# Fitting an antibody to an acidic helical surface

A surface that mixes acidic and nonpolar side chains poses a chemical problem: a binder must cover the nonpolar groups without leaving carboxylates stripped of water and unpaired. The bacterial UPF0310 protein H0W16_08420 presents such a site, formed by helices and their adjoining loops. The binder here is an antibody Fv. All complexes are computer models, and the outcomes drawn from them are predictions, not measurements.

Target sequence: MVTTRPREGSEGADTRYWVGVASRDHVRRGAEGGFCQLGHGKAAPVERLSPGDWIAYYSPRTEMRGGETVQAFTAIGTVEPGEPYRADQSADCHPVRRDVAWRRGANDAQIRPLLELLDFTRGQKNWGICFRRGSFEVSRADFTTIAEAMGVPDALPS

Starting Fv: VH: EVQLVQSGAEVKKPGSSVKVSCKASGGTFPILAISWVRQAPGQGLEWMGVIFTRPGKTNYAQKFQGRVTITADESTSTAYMELSSLRSEDTAVYYCARLLLFAWVLYSWGQGTLVTVSS VL: NFMLTQPHSVSESPGKTVTISCTRSSGSFGSNSAQWYQQRPGSAPTTVIYENSTRPSGVPDRFSGSIDSSSNSASLTISGLKTEDEADYYCQSADKDFKYVVFGGGTKLTVL

Predicted starting complex, target first:
Amino acid sequence: MVTTRPREGSEGADTRYWVGVASRDHVRRGAEGGFCQLGHGKAAPVERLSPGDWIAYYSPRTEMRGGETVQAFTAIGTVEPGEPYRADQSADCHPVRRDVAWRRGANDAQIRPLLELLDFTRGQKNWGICFRRGSFEVSRADFTTIAEAMGVPDALPS
Amino acid sequence: EVQLVQSGAEVKKPGSSVKVSCKASGGTFPILAISWVRQAPGQGLEWMGVIFTRPGKTNYAQKFQGRVTITADESTSTAYMELSSLRSEDTAVYYCARLLLFAWVLYSWGQGTLVTVSS
Amino acid sequence: NFMLTQPHSVSESPGKTVTISCTRSSGSFGSNSAQWYQQRPGSAPTTVIYENSTRPSGVPDRFSGSIDSSSNSASLTISGLKTEDEADYYCQSADKDFKYVVFGGGTKLTVL
Repeated sequence: MVTTRPREGSEGADTRYWVGVASRDHVRRGAEGGFCQLGHGKAAPVERLSPGDWIAYYSPRTEMRGGETVQAFTAIGTVEPGEPYRADQSADCHPVRRDVAWRRGANDAQIRPLLELLDFTRGQKNWGICFRRGSFEVSRADFTTIAEAMGVPDALPS
Repeated sequence: EVQLVQSGAEVKKPGSSVKVSCKASGGTFPILAISWVRQAPGQGLEWMGVIFTRPGKTNYAQKFQGRVTITADESTSTAYMELSSLRSEDTAVYYCARLLLFAWVLYSWGQGTLVTVSS
Repeated sequence: NFMLTQPHSVSESPGKTVTISCTRSSGSFGSNSAQWYQQRPGSAPTTVIYENSTRPSGVPDRFSGSIDSSSNSASLTISGLKTEDEADYYCQSADKDFKYVVFGGGTKLTVL
């Protein structure tokens, strides 16, 4: 009866698909470090993730304040086993993280060609408002559109 | 490692139609965009249109608007291009290609299908 | 719509460097990147450059791409020319609204 516990970290009927929002510079650091942070390091968004979930980052710009416009999905991966943990990023910054197996070779995919293809943007006059949430769940269909747009390589078993 | 395999060569009479198939295999996720490109003998590449398989949206080059229909069958992972009211100048090799949206690059190409239109 | 204009042909000797230009009539390659395809006789095209300057895996580093915003052009540069580089080369881009794909007219490269 071990199958009576939903969300126990195996991919299957309970796999969820997520978009997180972060500057591209932050996404690149997380990709190098094998982790994600959401909502400026808040615990709750990271705690909603389960091992085996998929996550893609959307980056509005290169830096949190200023920089250049990006408006693209900039990383994609799967949540690894383990629990959320607090990190020592600086003396005054201790964000909550979760480990992610980021797909190498995925490409940045601009949002504008996808606006008519994604359910969560198709009905929105101001599509940018969708990304003011620091993270949110999307359908498998929408995540598939993002993954294909990024050209995800077949480096890991599904 | 997505592979695209097209149906075989066809010989057609003027005024008829042709329907070329393009079966996709491989890849972690289903293909979302298939373009069709043709090339007349000794000529350059000419884009005909694209289908975004979800939600089934199509965009056609203006030259072919009204004569081309691009469809997809998700159950068989197959896209189709149908060109109607054929003329001799429609004699060409017809290619399907996977359009990757991160750059709008035609990344994986089918082998091509020769369609000959002659009386 | 817009057009992409390429020279009809270029030629150069083995070991030398050739540059193939692609001029965009409106919009910019900064907003809608240039792709480059190689087509050998009797074969389907293959991608040699995408996103202005990125090489797919397996494409030799003697192939490079660049853009010049002042002339609204993209360039494919092939250094250390080899006889197997003799092919037709096409530039390609999308329109500003991401609805259509446009190819350049193609350039025949002859290696003498």

Numbering runs sequentially along each chain, without an antibody scheme. Binder residues are labelled heavy or light, and all other numbered residues belong to the target.

At the start, CDR-H1 places heavy Phe29 against Thr144, Ala147 and Val152, heavy Pro30 against Thr144, and heavy Leu32 against Thr145 and Glu148. In CDR-H2, heavy Phe52 and heavy Pro55 cover Leu117, while heavy Arg54 forms salt bridges with Asp119 and Asp142. In CDR-H3, heavy Arg98 pairs with Glu148, and heavy Trp104 joins light Phe98 of CDR-L3 on Pro113. Each mutant is built on, and compared with, the best design so far, called the template.

## 1. Heavy Phe102Ser

Heavy Phe102Ser, in CDR-H3, is expected to enhance affinity. Phenylalanine lies against Asn107 and Ala109, with a hydrogen bond between its backbone and that of Ala149, whereas serine simply rests on Ala149. Elsewhere, heavy Leu101 gains contact with Leu117 and Glu148, and light Glu51 hydrogen-bonds to Asn107. Removing the ring may let neighbouring residues settle closer. This mutant becomes the template.

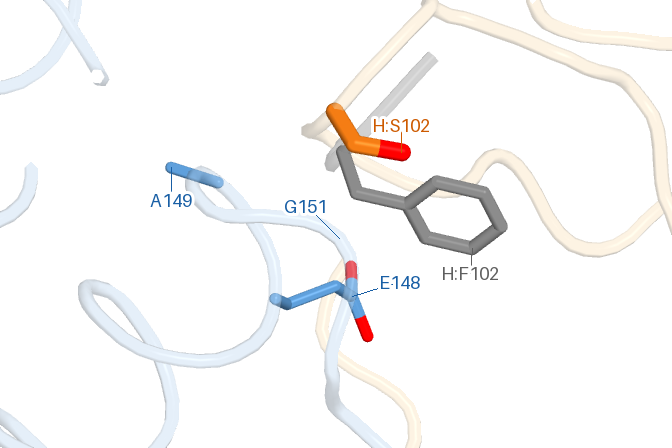
Heavy Phe102Ser near Glu148, Ala149 and Gly151, with the old binder laid onto the new pose, the old side chain gray, the new one orange and target residues blue. Dashes in these pictures mark polar contacts in a single prediction; the discussion ignores those that don't recur across predictions.

## 2. Heavy Phe29Tyr

With heavy Phe29Tyr in CDR-H1, computed binding goes up. In the current template the ring sits against Pro153 and Asp154, and tyrosine keeps those partners, while heavy Leu101 loses contact with Leu117. A hydroxyl may suit this partly polar setting, but the contacts do not explain the gain. The mutation is carried forward.

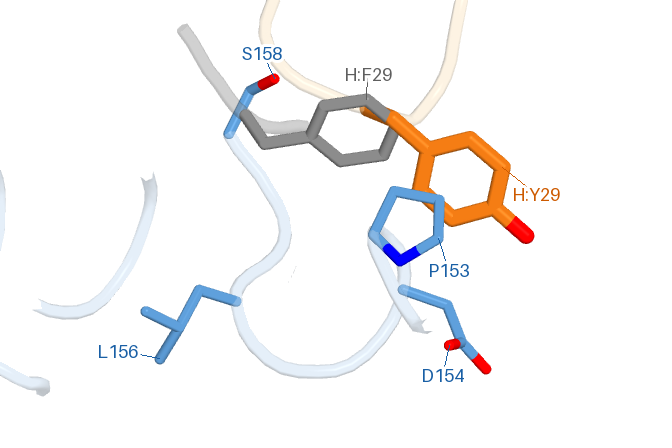
Heavy Phe29Tyr beside Pro153, Asp154, Leu156 and Ser158.

## 3. Heavy Arg98Asn

The CDR-H3 mutant heavy Arg98Asn ranks far lower. Arginine forms a salt bridge with Glu148, but the shorter, neutral asparagine finds no lasting partner on the target. The backbone hydrogen bond from heavy Leu101 to Glu148 also disappears, suggesting that the charge pair helps position the loop. Arginine stays.

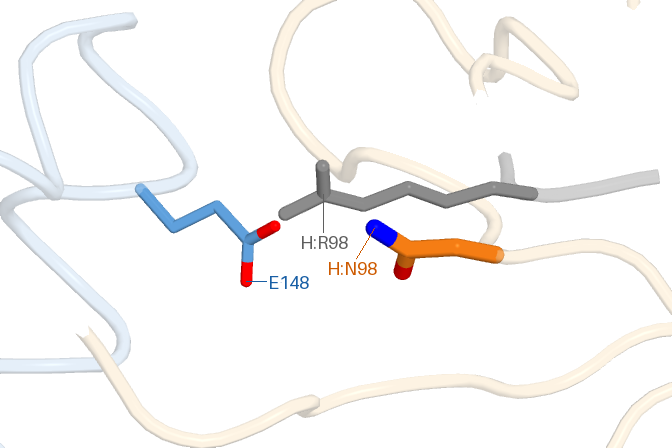
Heavy Arg98Asn and target Glu148.

## 4. Heavy Lys57His

Heavy Lys57His, in CDR-H2, gives a poorer predicted binder. Lysine lies along Glu116 and forms a salt bridge with it. Histidine instead hydrogen-bonds to Glu116 and touches Leu117, and heavy Leu101 again loses its backbone hydrogen bond to Glu148. A mostly neutral imidazole probably complements the carboxylate less well than a full positive charge. The template keeps lysine.

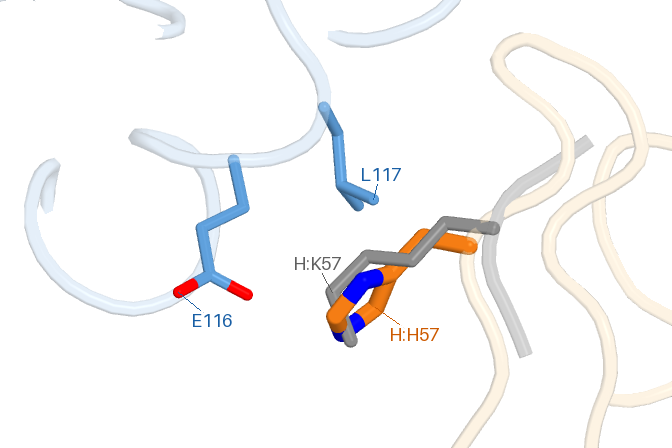
Heavy Lys57His with Glu116 and Leu117.

## 5. Heavy Pro30Leu

Computed binding falls sharply with heavy Pro30Leu in CDR-H1. Proline only grazes Thr144, Glu148 and the tail from Leu156 to Ser158, yet the leucine mutant cannot be placed reliably on the target. Proline may contribute by restraining the loop, or leucine may be too bulky here. The mutation is discarded.

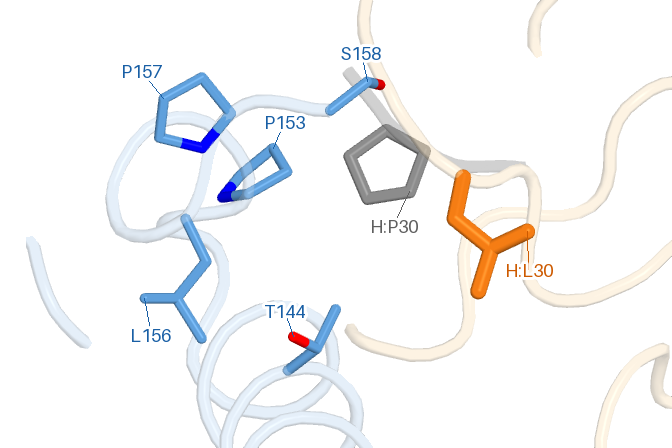
Heavy Pro30Leu laid onto the template's pose, near Thr144, Pro153 and Leu156 to Ser158.

## 6. Heavy Pro55Arg

Heavy Pro55Arg, in CDR-H2, is expected to reduce affinity greatly. Proline nestles against Leu117 and Arg122, but with arginine the binding geometry becomes uncertain. A long cationic side chain plausibly fits poorly so near target Arg122 and heavy Arg54, despite the acidity of the wider site. The template is unchanged.

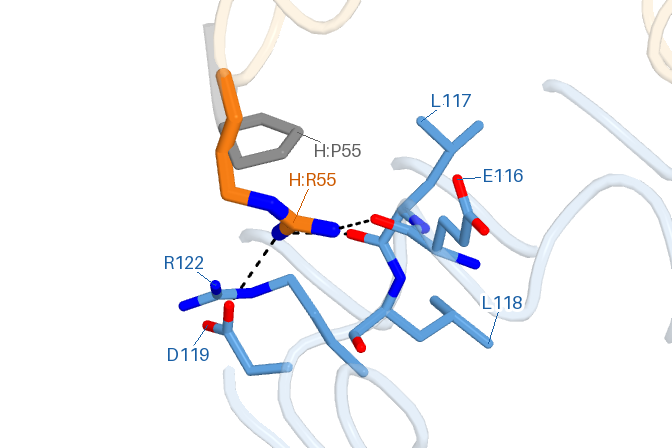
Heavy Pro55Arg among Glu116, Leu117, Leu118, Asp119 and Arg122.

## 7. Heavy Phe52Met

The modelled interaction gets much weaker with heavy Phe52Met in CDR-H2. The phenyl ring presses on Leu117, whereas the mutant has no well-defined docking arrangement. Methionine is also nonpolar, so the loss suggests that a flat, rigid surface matters here. Phenylalanine is retained.

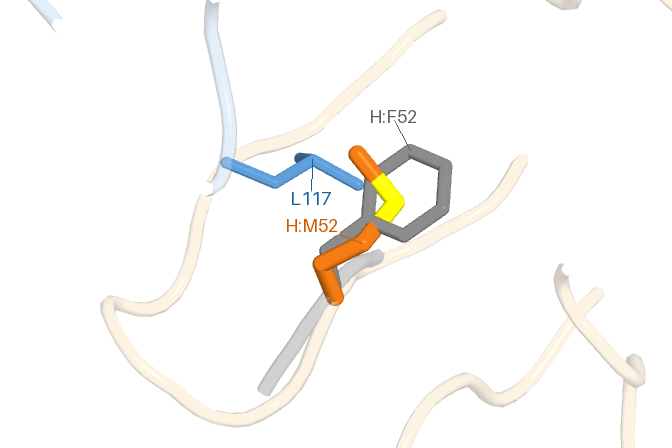
Heavy Phe52Met laid onto the template's pose, beside Leu117.

## 8. Heavy Leu101Phe

Heavy Leu101Phe, in CDR-H3, ranks far below the template. Leucine fits against Thr145, Glu148 and Ala149 and makes a backbone hydrogen bond to Glu148. The mutant's placement is too doubtful to assign contacts, but a rigid ring may be hard to accommodate against this helix. Leucine stays.

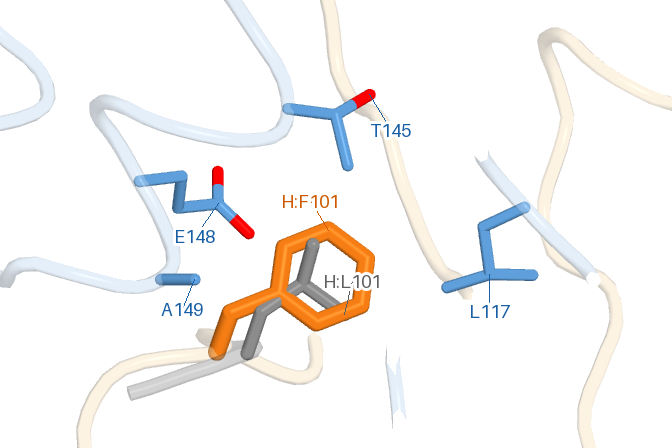
Heavy Leu101Phe laid onto the template's pose, with Leu117, Thr145, Glu148 and Ala149.

## 9. Heavy Tyr29Trp

With heavy Tyr29Trp, computed binding goes down. Tyrosine leans on Pro153 and Asp154, while tryptophan holds no persistent contact with the target. This CDR-H1 position seems to accommodate a six-membered ring more readily than the larger indole. Tyrosine remains.

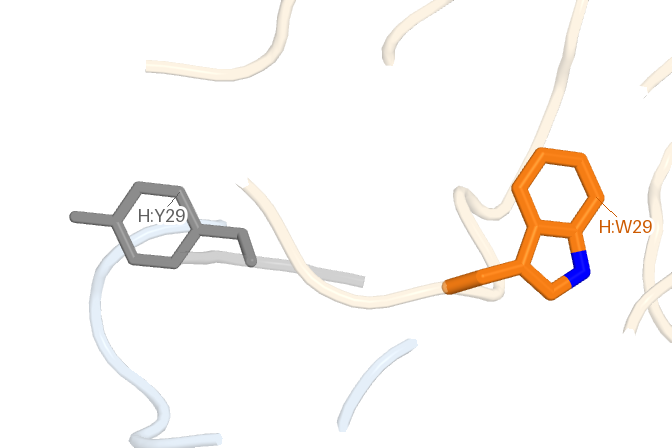
Heavy Tyr29Trp, with the old binder laid onto the new pose and no target residue near enough to draw.

## 10. Heavy Leu101Val

Heavy Leu101Val makes a much poorer predicted binder. Leucine's contacts with Thr145, Glu148 and Ala149 give way to an unreliable model of the complex. Valine is shorter and branches next to the backbone, so it may fail to reach the helix in the same way. It is not adopted.

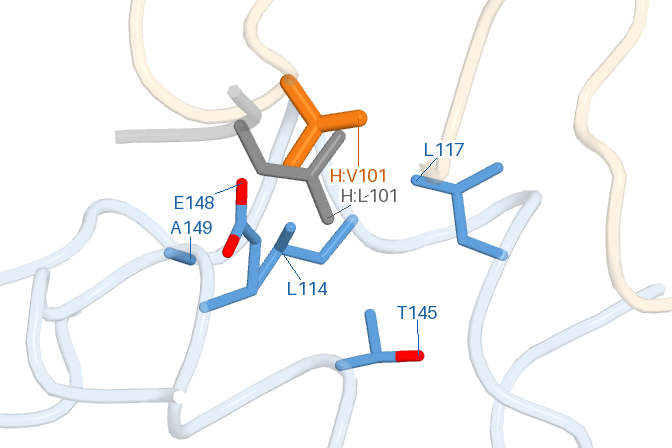
Heavy Leu101Val near Leu114, Leu117, Thr145, Glu148 and Ala149.

## 11. Heavy Leu101Ile

A large drop in affinity is predicted for heavy Leu101Ile. Leucine sits against Thr145, Glu148 and Ala149, but its isomer yields no dependable placement. Because their size and hydrophobicity are nearly equal, the likely cause is shape: isoleucine, like valine, branches at the beta carbon. The template stands.

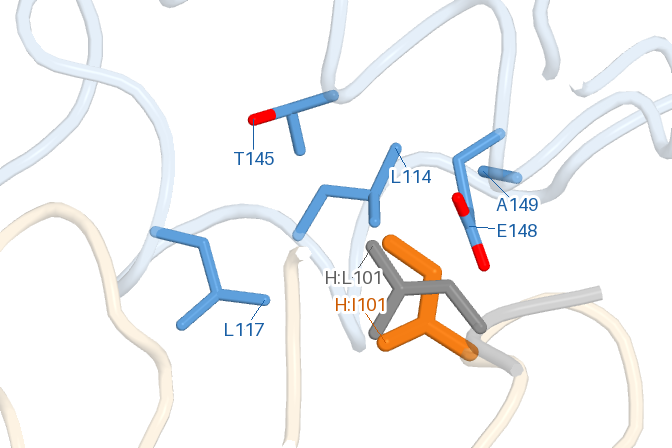
Heavy Leu101Ile with Leu114, Leu117, Thr145, Glu148 and Ala149.

## 12. Heavy Leu32Trp

Heavy Leu32Trp, in CDR-H1, greatly weakens the modelled interaction. Leucine touches Thr144 and Glu148, whereas tryptophan leaves the Fv's position in doubt. The indole may crowd the helix where heavy Arg98 and heavy Leu101 also meet Glu148. Leucine is kept.

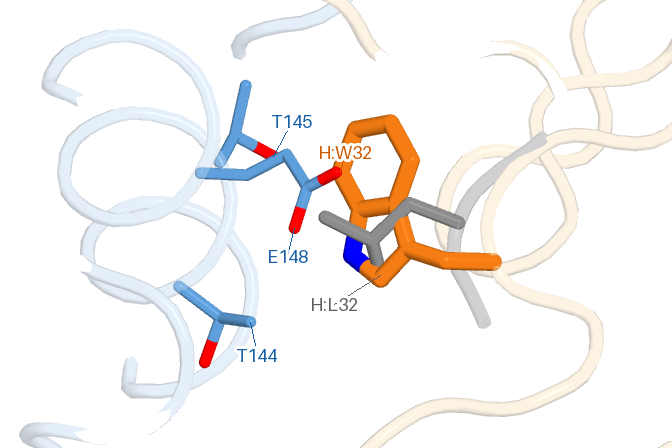
Heavy Leu32Trp beside Thr144, Thr145 and Glu148.

## 13. Heavy Pro55Val

Heavy Pro55Val ranks higher. Valine preserves proline's contacts with Leu117 and Arg122, while heavy Arg54 gains a hydrogen bond to the Leu117 backbone and heavy Tyr29 reaches Pro157. Unlike arginine, valine is compact and uncharged, and releasing proline's backbone constraint may let CDR-H2 adjust. This mutant becomes the template.

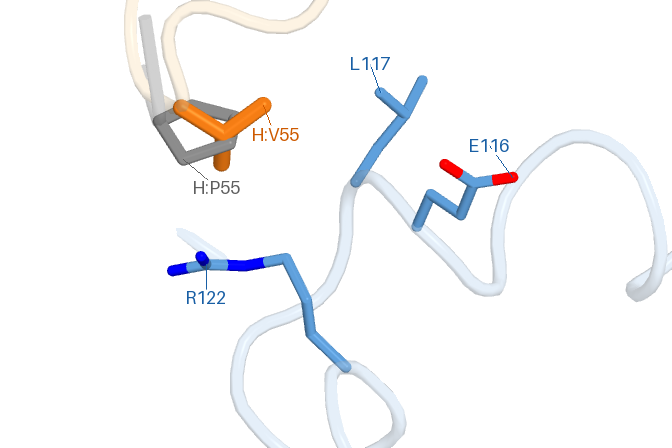
Heavy Pro55Val with Glu116, Leu117 and Arg122.

## 14. Heavy Leu101Arg

Computed binding drops steeply with heavy Leu101Arg. Leucine now rests on Glu148 and Ala149, and replacing it leaves no trustworthy model of the complex. Although Glu148 offers an opposite charge, arginine probably lacks the shape and nonpolar character this position needs. The mutation is set aside.

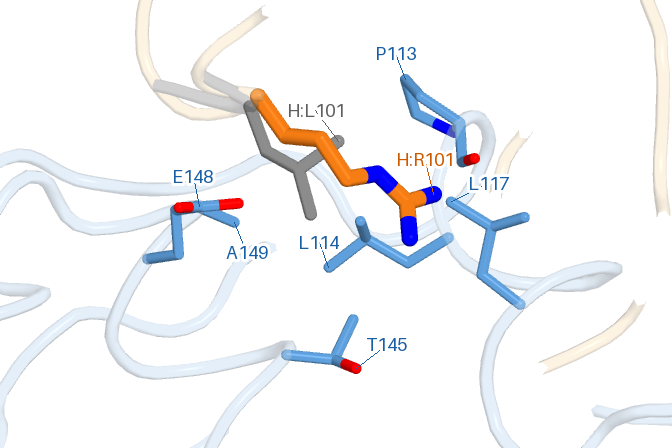
Heavy Leu101Arg laid onto the template's pose, near Pro113, Leu114, Leu117, Thr145, Glu148 and Ala149.

## What the target asks of a binder

The best design combines heavy Phe102Ser, heavy Phe29Tyr and heavy Pro55Val. It ranks far above the start, and its interface is modelled with confidence.

Final Fv: VH: EVQLVQSGAEVKKPGSSVKVSCKASGGTYPILAISWVRQAPGQGLEWMGVIFTRVGKTNYAQKFQGRVTITADESTSTAYMELSSLRSEDTAVYYCARLLLSAWVLYSWGQGTLVTVSS VL: NFMLTQPHSVSESPGKTVTISCTRSSGSFGSNSAQWYQQRPGSAPTTVIYENSTRPSGVPDRFSGSIDSSSNSASLTISGLKTEDEADYYCQSADKDFKYVVFGGGTKLTVL

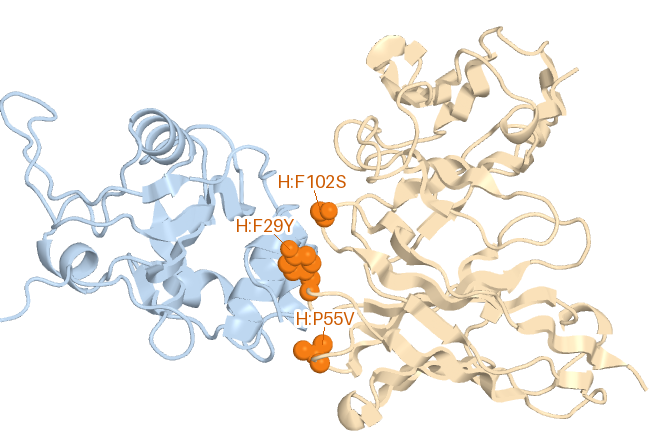
The final complex, with the target pale blue, the binder pale orange and side chains that differ from the start as orange spheres.

The predictions favor an interface carried mainly by the heavy chain, with positive charges aimed at particular carboxylates: heavy Arg98 at Glu148 and heavy Lys57 at Glu116. Heavy Arg54 likewise pairs with Asp119 and Asp142, and light Phe98 covers Pro113, although no mutant tests either position.

Among the nonpolar contacts, they favor the ring of heavy Phe52 and the compact heavy Val55 on Leu117, with heavy Leu32 and heavy Leu101 flanking Glu148. They also prefer the small heavy Ser102, whose backbone hydrogen-bonds to that of Glu148 in the final model, and heavy Tyr29 and heavy Pro30 near the target's tail.

The changes to avoid are those predicted to weaken binding: removing the salt bridges at heavy positions 57 and 98, adding arginine at heavy 55 or 101, trading the ring at heavy 52 for methionine, and placing tryptophan at heavy 29 or 32 or leucine at heavy 30. At heavy 101, the predictions favor leucine even over its closest chemical relatives.